Researcher: How does a binder grip a site where greasy side chains lie among charged ones and loop backbone? The target is protein-N(pi)-phosphohistidine--D-fructose phosphotransferase, and the binder is a 92-residue minibinder.

Target sequence: MTTRAGRDEIQPFSSERNLHIVAVTACATGVAHTYMAAEQLEKLAKQYHFAIKIETQGVLGLKNPITDKDIFESELAIIASDITIDNPSRFDGCRILNVCINSLLLKPAEVIAAMRKSLNLPRGNVIDL

Starting binder: MSEEEREMAMDLLSLLTKEQILALAKEFAEFFGMPLYEKKITEASDRMSKEELAEDFVEAMAMKMEQNPGNEELKRWMRFLKFRFRFLKRNQ

Computed backbone of the complex, before any changes:
Amino acid sequence: MTTRAGRDEIQPFSSERNLHIVAVTACATGVAHTYMAAEQLEKLAKQYHFAIKIETQGVLGLKNPITDKDIFESELAIIASDITIDNPSRFDGCRILNVCINSLLLKPAEVIAAMRKSLNLPRGNVIDL
Amino acid sequence: MSEEEREMAMDLLSLLTKEQILALAKEFAEFFGMPLYEKKITEASDRMSKEELAEDFVEAMAMKMEQNPGNEELKRWMRFLKFRFRFLKRNQ
Repeated sequence: MTTRAGRDEIQPFSSERNLHIVAVTACATGVAHTYMAAEQLEKLAKQYHFAIKIETQGVLGLKNPITDKDIFESELAIIASDITIDNPSRFDGCRILNVCINSLLLKPAEVIAAMRKSLNLPRGNVIDL
Repeated sequence: MSEEEREMAMDLLSLLTKEQILALAKEFAEFFGMPLYEKKITEASDRMSKEELAEDFVEAMAMKMEQNPGNEELKRWMRFLKFRFRFLKRNQ
């Protein structure tokens, strides 16, 4: 009789190459939402094995800016913001996932599912989660 | 957190100094494993009024409570804050 081991059901994004994601987190006031969202995204990147660069916009100013080179090298932009981000047109033509910070913090599995959906669609698709 | 609970938290924090509020926010961040928030609230504190810092801390607590819906963790934290609050007032 053959015994089957259970499998880990977490599906990484990258198998043989690094998946590069860019993100912006922003909130109107304070630091809590902006940086809790950034921390969640970094946690997800480690858990699901993708590379991420996160720009933050808030009371500390714009930090870690996403450049045109970063966008060119990326597969998807995650806009995790409660406000209109600075210079949003730089992402025109990218795969874009729009998510409010509350959903990112409370429903990370849904964010991962939306990322997978977006990556299976052509560039220029926009998903509003 | 309900709007009433947010108002209660703001009322309690209004009795503290800005430095005391920051210390509580950092203790909260340590308790819930939020090292990025701890770093950034510390960096931002000089650019924020006492009220802004308190509002930001209340928002962080509200979000963390929703991420951890077990009421027991909330009850433990609220008891900790109440005890710490009495200590801080006594030493003013």

Modeller: It has to cover the nonpolar patches while satisfying the polar groups around them. All structures and binding effects here are computed, not measured. Initially, the binder's third helix lies along target V31, Y35, E39 and L60, while its fourth reaches from target G30 to M36, L105 and L106.

Researcher: What happens with binder substitutions L36→P and D56→E?

Modeller: The predicted effect is strongly negative, and no reliable pose emerges. L36 originally touches target Y35, A38 and E39, with a backbone hydrogen bond to E39, while D56 hydrogen-bonds to the backbone of target V31 and A32. Proline lacks an amide hydrogen and glutamate may overreach, so either could be responsible.

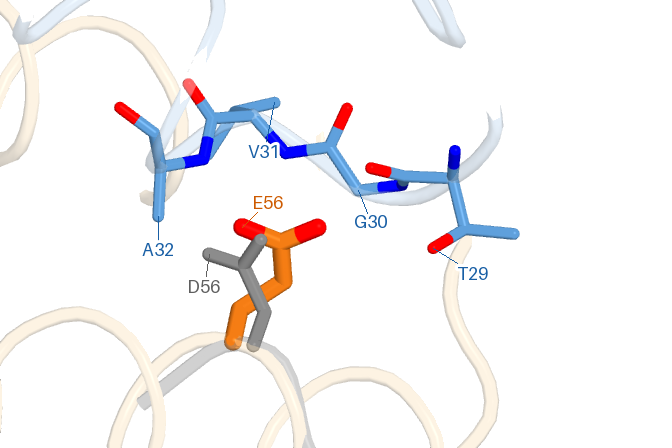
D56→E near target T29, G30, V31 and A32, with the variant overlaid on the earlier pose and the old side chain gray, the new orange and target residues blue. Here and below, any dashes link polar atoms that lie close in one sampled model; a bond that most other predictions lack is treated as absent in the text.

Researcher: And M34→A with L36→R?

Modeller: This candidate underperforms badly in silico. R36 gains a salt bridge to target E42 but loses leucine's contact with Y35, and A34 only grazes target M36, which methionine covered. The lost nonpolar contact plausibly outweighs the new charge pair.

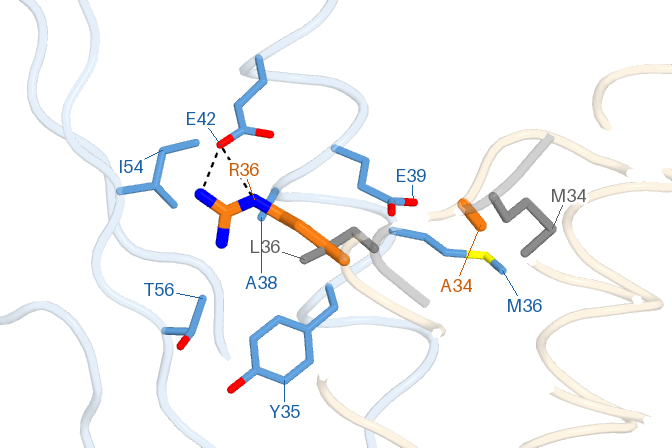
L36→R and M34→A beside target Y35, M36, A38, E39 and E42.

Researcher: What about P35→V with E43→D?

Modeller: Predicted affinity falls. V35 adds a backbone hydrogen bond to target E39, and D43 still meets target L60. However, binder E59 loses its hydrogen bond to target H33, and binder Q67 loses packing against L105. These losses may matter, but neither substitution can be singled out.

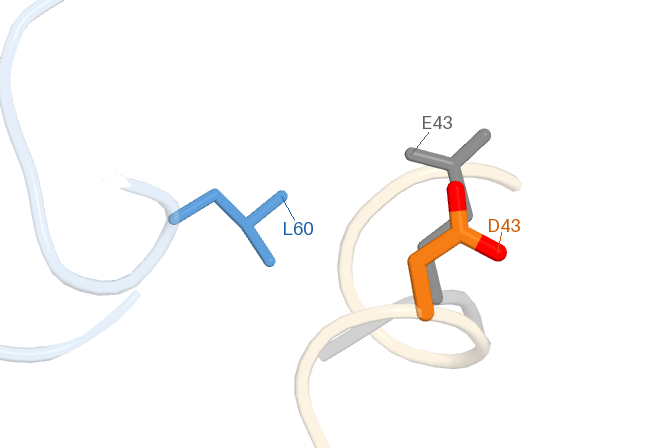
E43→D next to target L60.

Researcher: What does K64→E do alone?

Modeller: It is predicted to destabilize the complex severely, leaving no dependable pose. Binder K64 only brushes target M36, so contacts do not explain this. Perhaps reversing the charge disturbs the binder or repels the target's acidic residues.

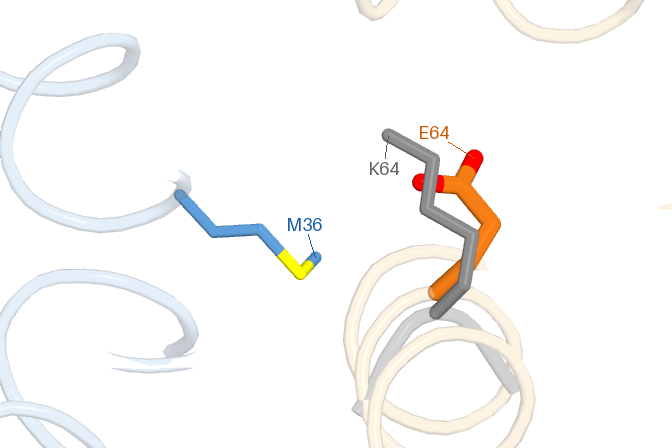
K64→E near target M36.

Researcher: And Q67→H?

Modeller: It underperforms the starting design in silico. Glutamine touches target L105 and hydrogen-bonds to its backbone, and histidine extends both interactions to L106. The added contacts do not account for the result, though a rigid polar ring may sit awkwardly against these leucines.

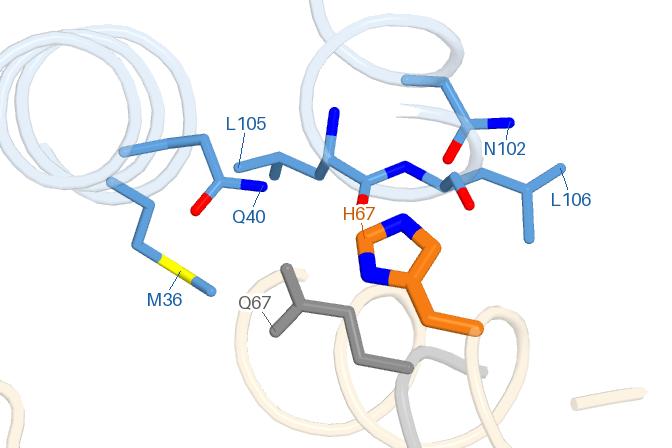
Q67→H among target M36, Q40, N102, L105 and L106.

Researcher: How does A44→S with D56→Q fare?

Modeller: Predicted affinity falls sharply, and the binder has no trustworthy placement. Serine puts a hydroxyl where alanine met target L60. Glutamine lengthens and neutralizes the side chain that held the backbone of target V31 and A32. Either could hurt.

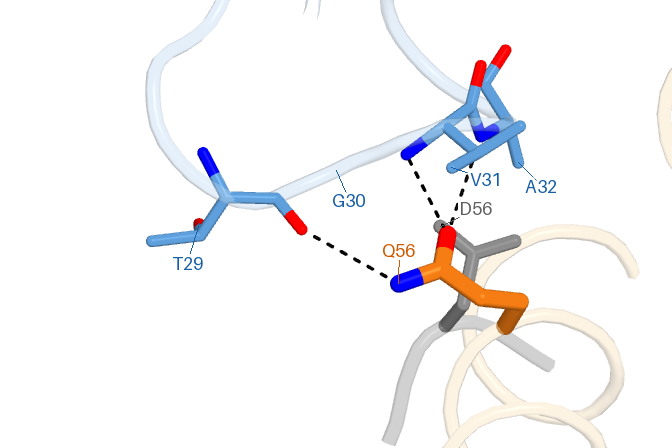
D56→Q beside target T29, G30, V31 and A32.

Researcher: What about P35→R and K40→F?

Modeller: The predicted effect is positive, and this becomes the running best. Where proline scarcely reached target E39, R35 makes a backbone hydrogen bond to it and a salt bridge to E42. F40 keeps lysine's contacts with target Y35 and L60, using a ring that probably suits them better. Binder E43 also pairs with target K63, and binder K64 settles against M36, although the E59 hydrogen bond and Q67 packing are lost. The two substitutions share the credit.

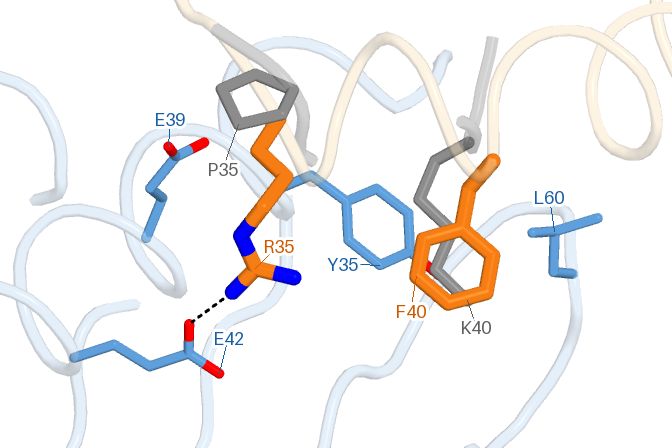
K40→F and P35→R with target Y35, E39, E42 and L60.

Researcher: On that background, what do E59→D and Q67→R do?

Modeller: They are predicted to destabilize the complex greatly. Binder position 59 stays at the fringe of target H33. R67 keeps the hydrogen bond to the L105 backbone, leans on that leucine and adds a hydrogen bond to target Q40. The contacts show no loss, but placing a charge beside the leucines could be costly.

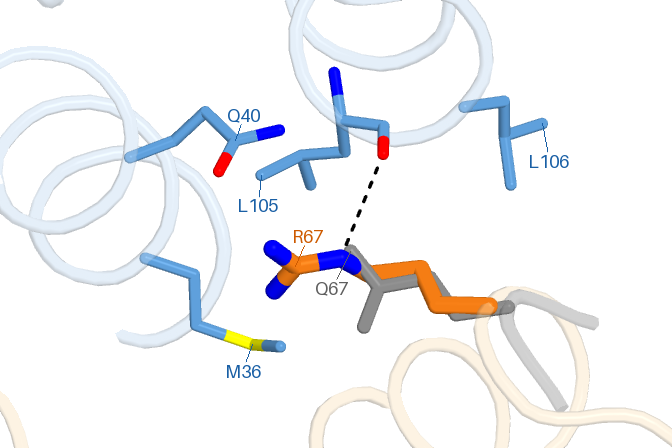
Q67→R near target M36, Q40, L105 and L106.

Researcher: And D56→V with M63→N?

Modeller: The candidate heavily underperforms in silico, with no credible pose. Valine's side chain cannot accept the hydrogen bonds from target V31 and A32. Asparagine is a short, polar replacement for a methionine that spanned target M36, L105 and L106. Two likely anchors change together.

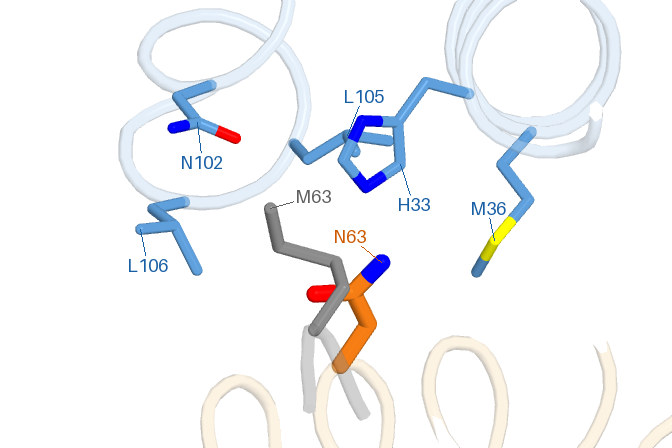
M63→N facing target H33, M36, N102, L105 and L106.

Researcher: What follows from L13→F and Q67→M?

Modeller: Predicted affinity rises, so both are carried forward. M67 trades glutamine's hydrogen bond for nonpolar contact with target L105 and L106. Binder M63 gains target H33, while K64 slips from M36. A flexible, greasy side chain seems to suit the leucines, but position 13, which has no lasting target contact before or after, could contribute through the binder's fold.

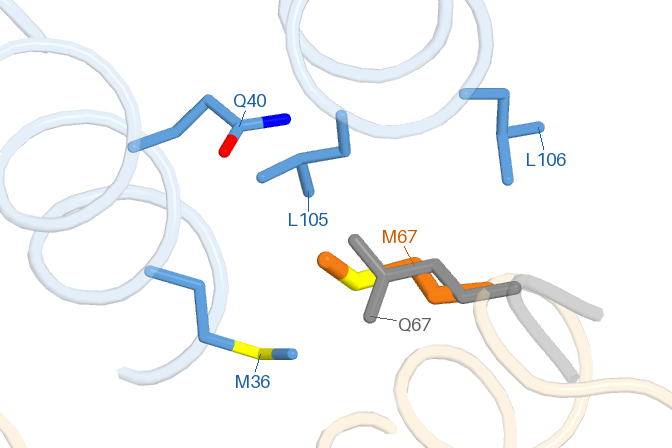
Q67→M beside target M36, Q40, L105 and L106.

Researcher: How about E43→M and E59→H?

Modeller: The predicted effect is negative. M43 still meets target L60 but cannot form the salt bridge to K63, and H59 loses glutamate's faint contact with H33. Binder I41 gains contact with target V31, but binder L36, A44 and R47 lose theirs with Y35, V31 and V59, respectively. The missing charge pair may help position this helix.

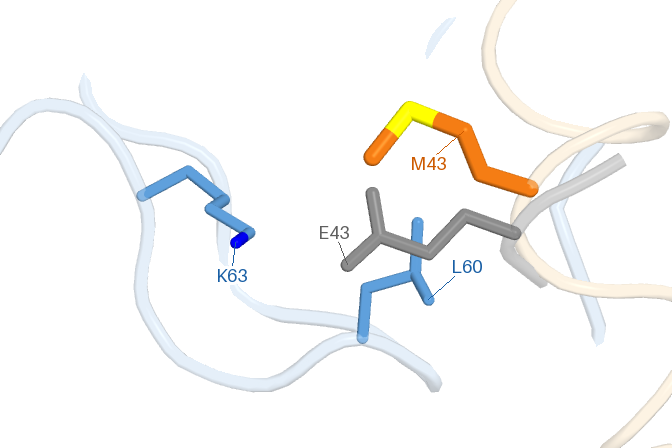
E43→M near target L60 and K63.

Researcher: And E3→K?

Modeller: Predicted affinity is essentially unchanged, so the running best stays. This position in the binder's first helix has no persistent target contact with either charge. Binder R47 loses its packing against target V59, apparently at little cost.

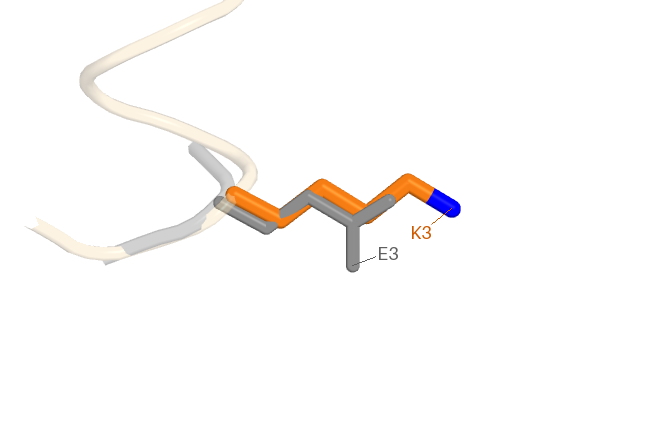
E3→K, with no target residue close enough to draw.

Researcher: What do I41→V and M67→R give?

Modeller: A steep fall in predicted affinity. Binder position 41 only skims target V31 either way. R67 hydrogen-bonds to target Q40 and the L105 backbone but gives up L106, and binder M63 loses H33. Arginine again appears to be a poor match for the leucines, although it is never tested alone.

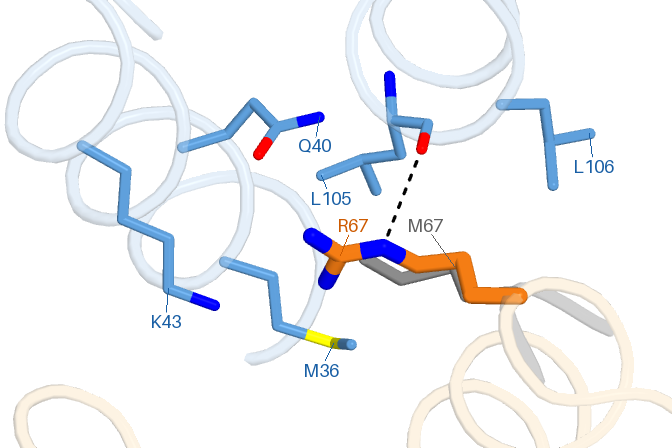
M67→R among target M36, Q40, K43, L105 and L106.

Researcher: What about R84→L?

Modeller: It outperforms the running best in silico and takes its place. Neither residue, in the binder's fifth helix, holds a contact with the target, so the interface offers no explanation. Leucine might steady the binder's own fold.

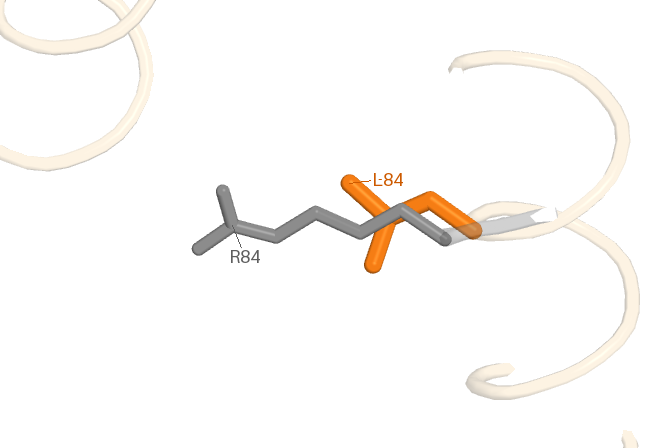
R84→L, with no target residue near enough to show.

Researcher: And A44→E with K64→S?

Modeller: The pair is predicted to destabilize the complex markedly. E44 gives up alanine's contacts with target V31 and L60 and takes over the salt bridge to K63. Binder E43 loses both K63 and L60, and R47 loses its hydrogen bond to the target V59 backbone. S64, like lysine, hardly reaches target M36. Glutamate probably disrupts a snug nonpolar spot, though losing the lysine may also count.

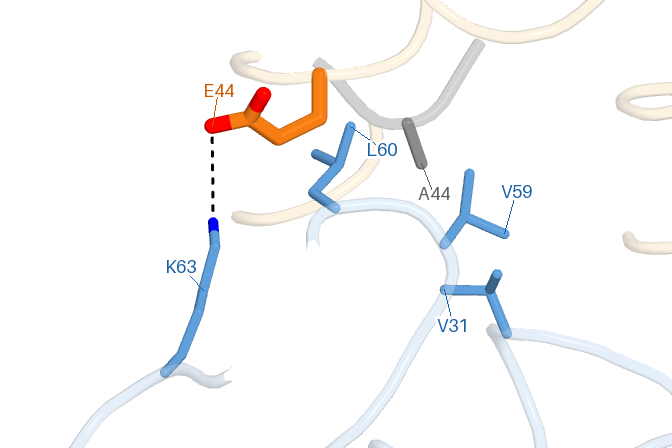
A44→E near target V31, V59, L60 and K63.

Researcher: What happens with M34→E and A44→L?

Modeller: The predicted effect is strongly negative, and the binder adopts a different pose. E34 no longer holds target M36, and L44 leaves V31 and L60. Charge may be unwelcome at the first position, or bulk at the second.

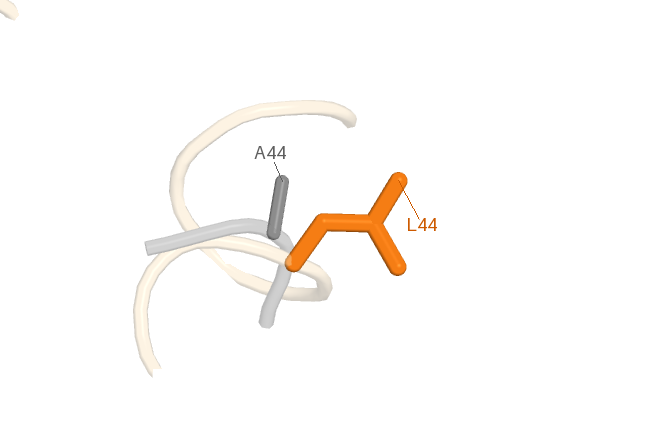
A44→L with the old binder overlaid on the new pose and no target residue close enough to draw.

Researcher: Which candidate is best overall?

Modeller: The one carrying L13→F, P35→R, K40→F, Q67→M and R84→L. It far outperforms the start in silico, with a confidently predicted interface.

Final binder: MSEEEREMAMDLFSLLTKEQILALAKEFAEFFGMRLYEKFITEASDRMSKEELAEDFVEAMAMKMEMNPGNEELKRWMRFLKFLFRFLKRNQ

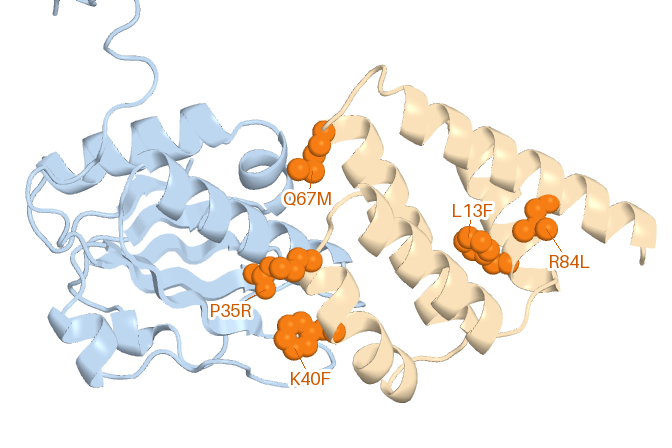
The whole final complex, with the target pale blue, the binder pale orange and side chains that differ from the start as orange spheres.

Researcher: What does this target want from a binder?

Modeller: The predictions favor nonpolar cover: binder M34 on target M36, L36 and F40 around Y35, Y37 on V31 and A32, a small A44 against V31 and L60, and M63 and M67 over L105 and L106. They also favor well-placed polar partners: binder D56 at the backbone of target V31 and A32, R35 with E42, E43 with K63, and R47 at the V59 backbone.

They disfavor glutamate at binder position 64 and histidine at 67. On weaker evidence, from paired substitutions, they argue against arginine at 67, polar or bulky residues at 44, and replacing M34, L36, E43, D56 or M63. Extra hydrogen bonds alone do not ensure higher predicted affinity, and a position away from the interface, such as 84, can still matter.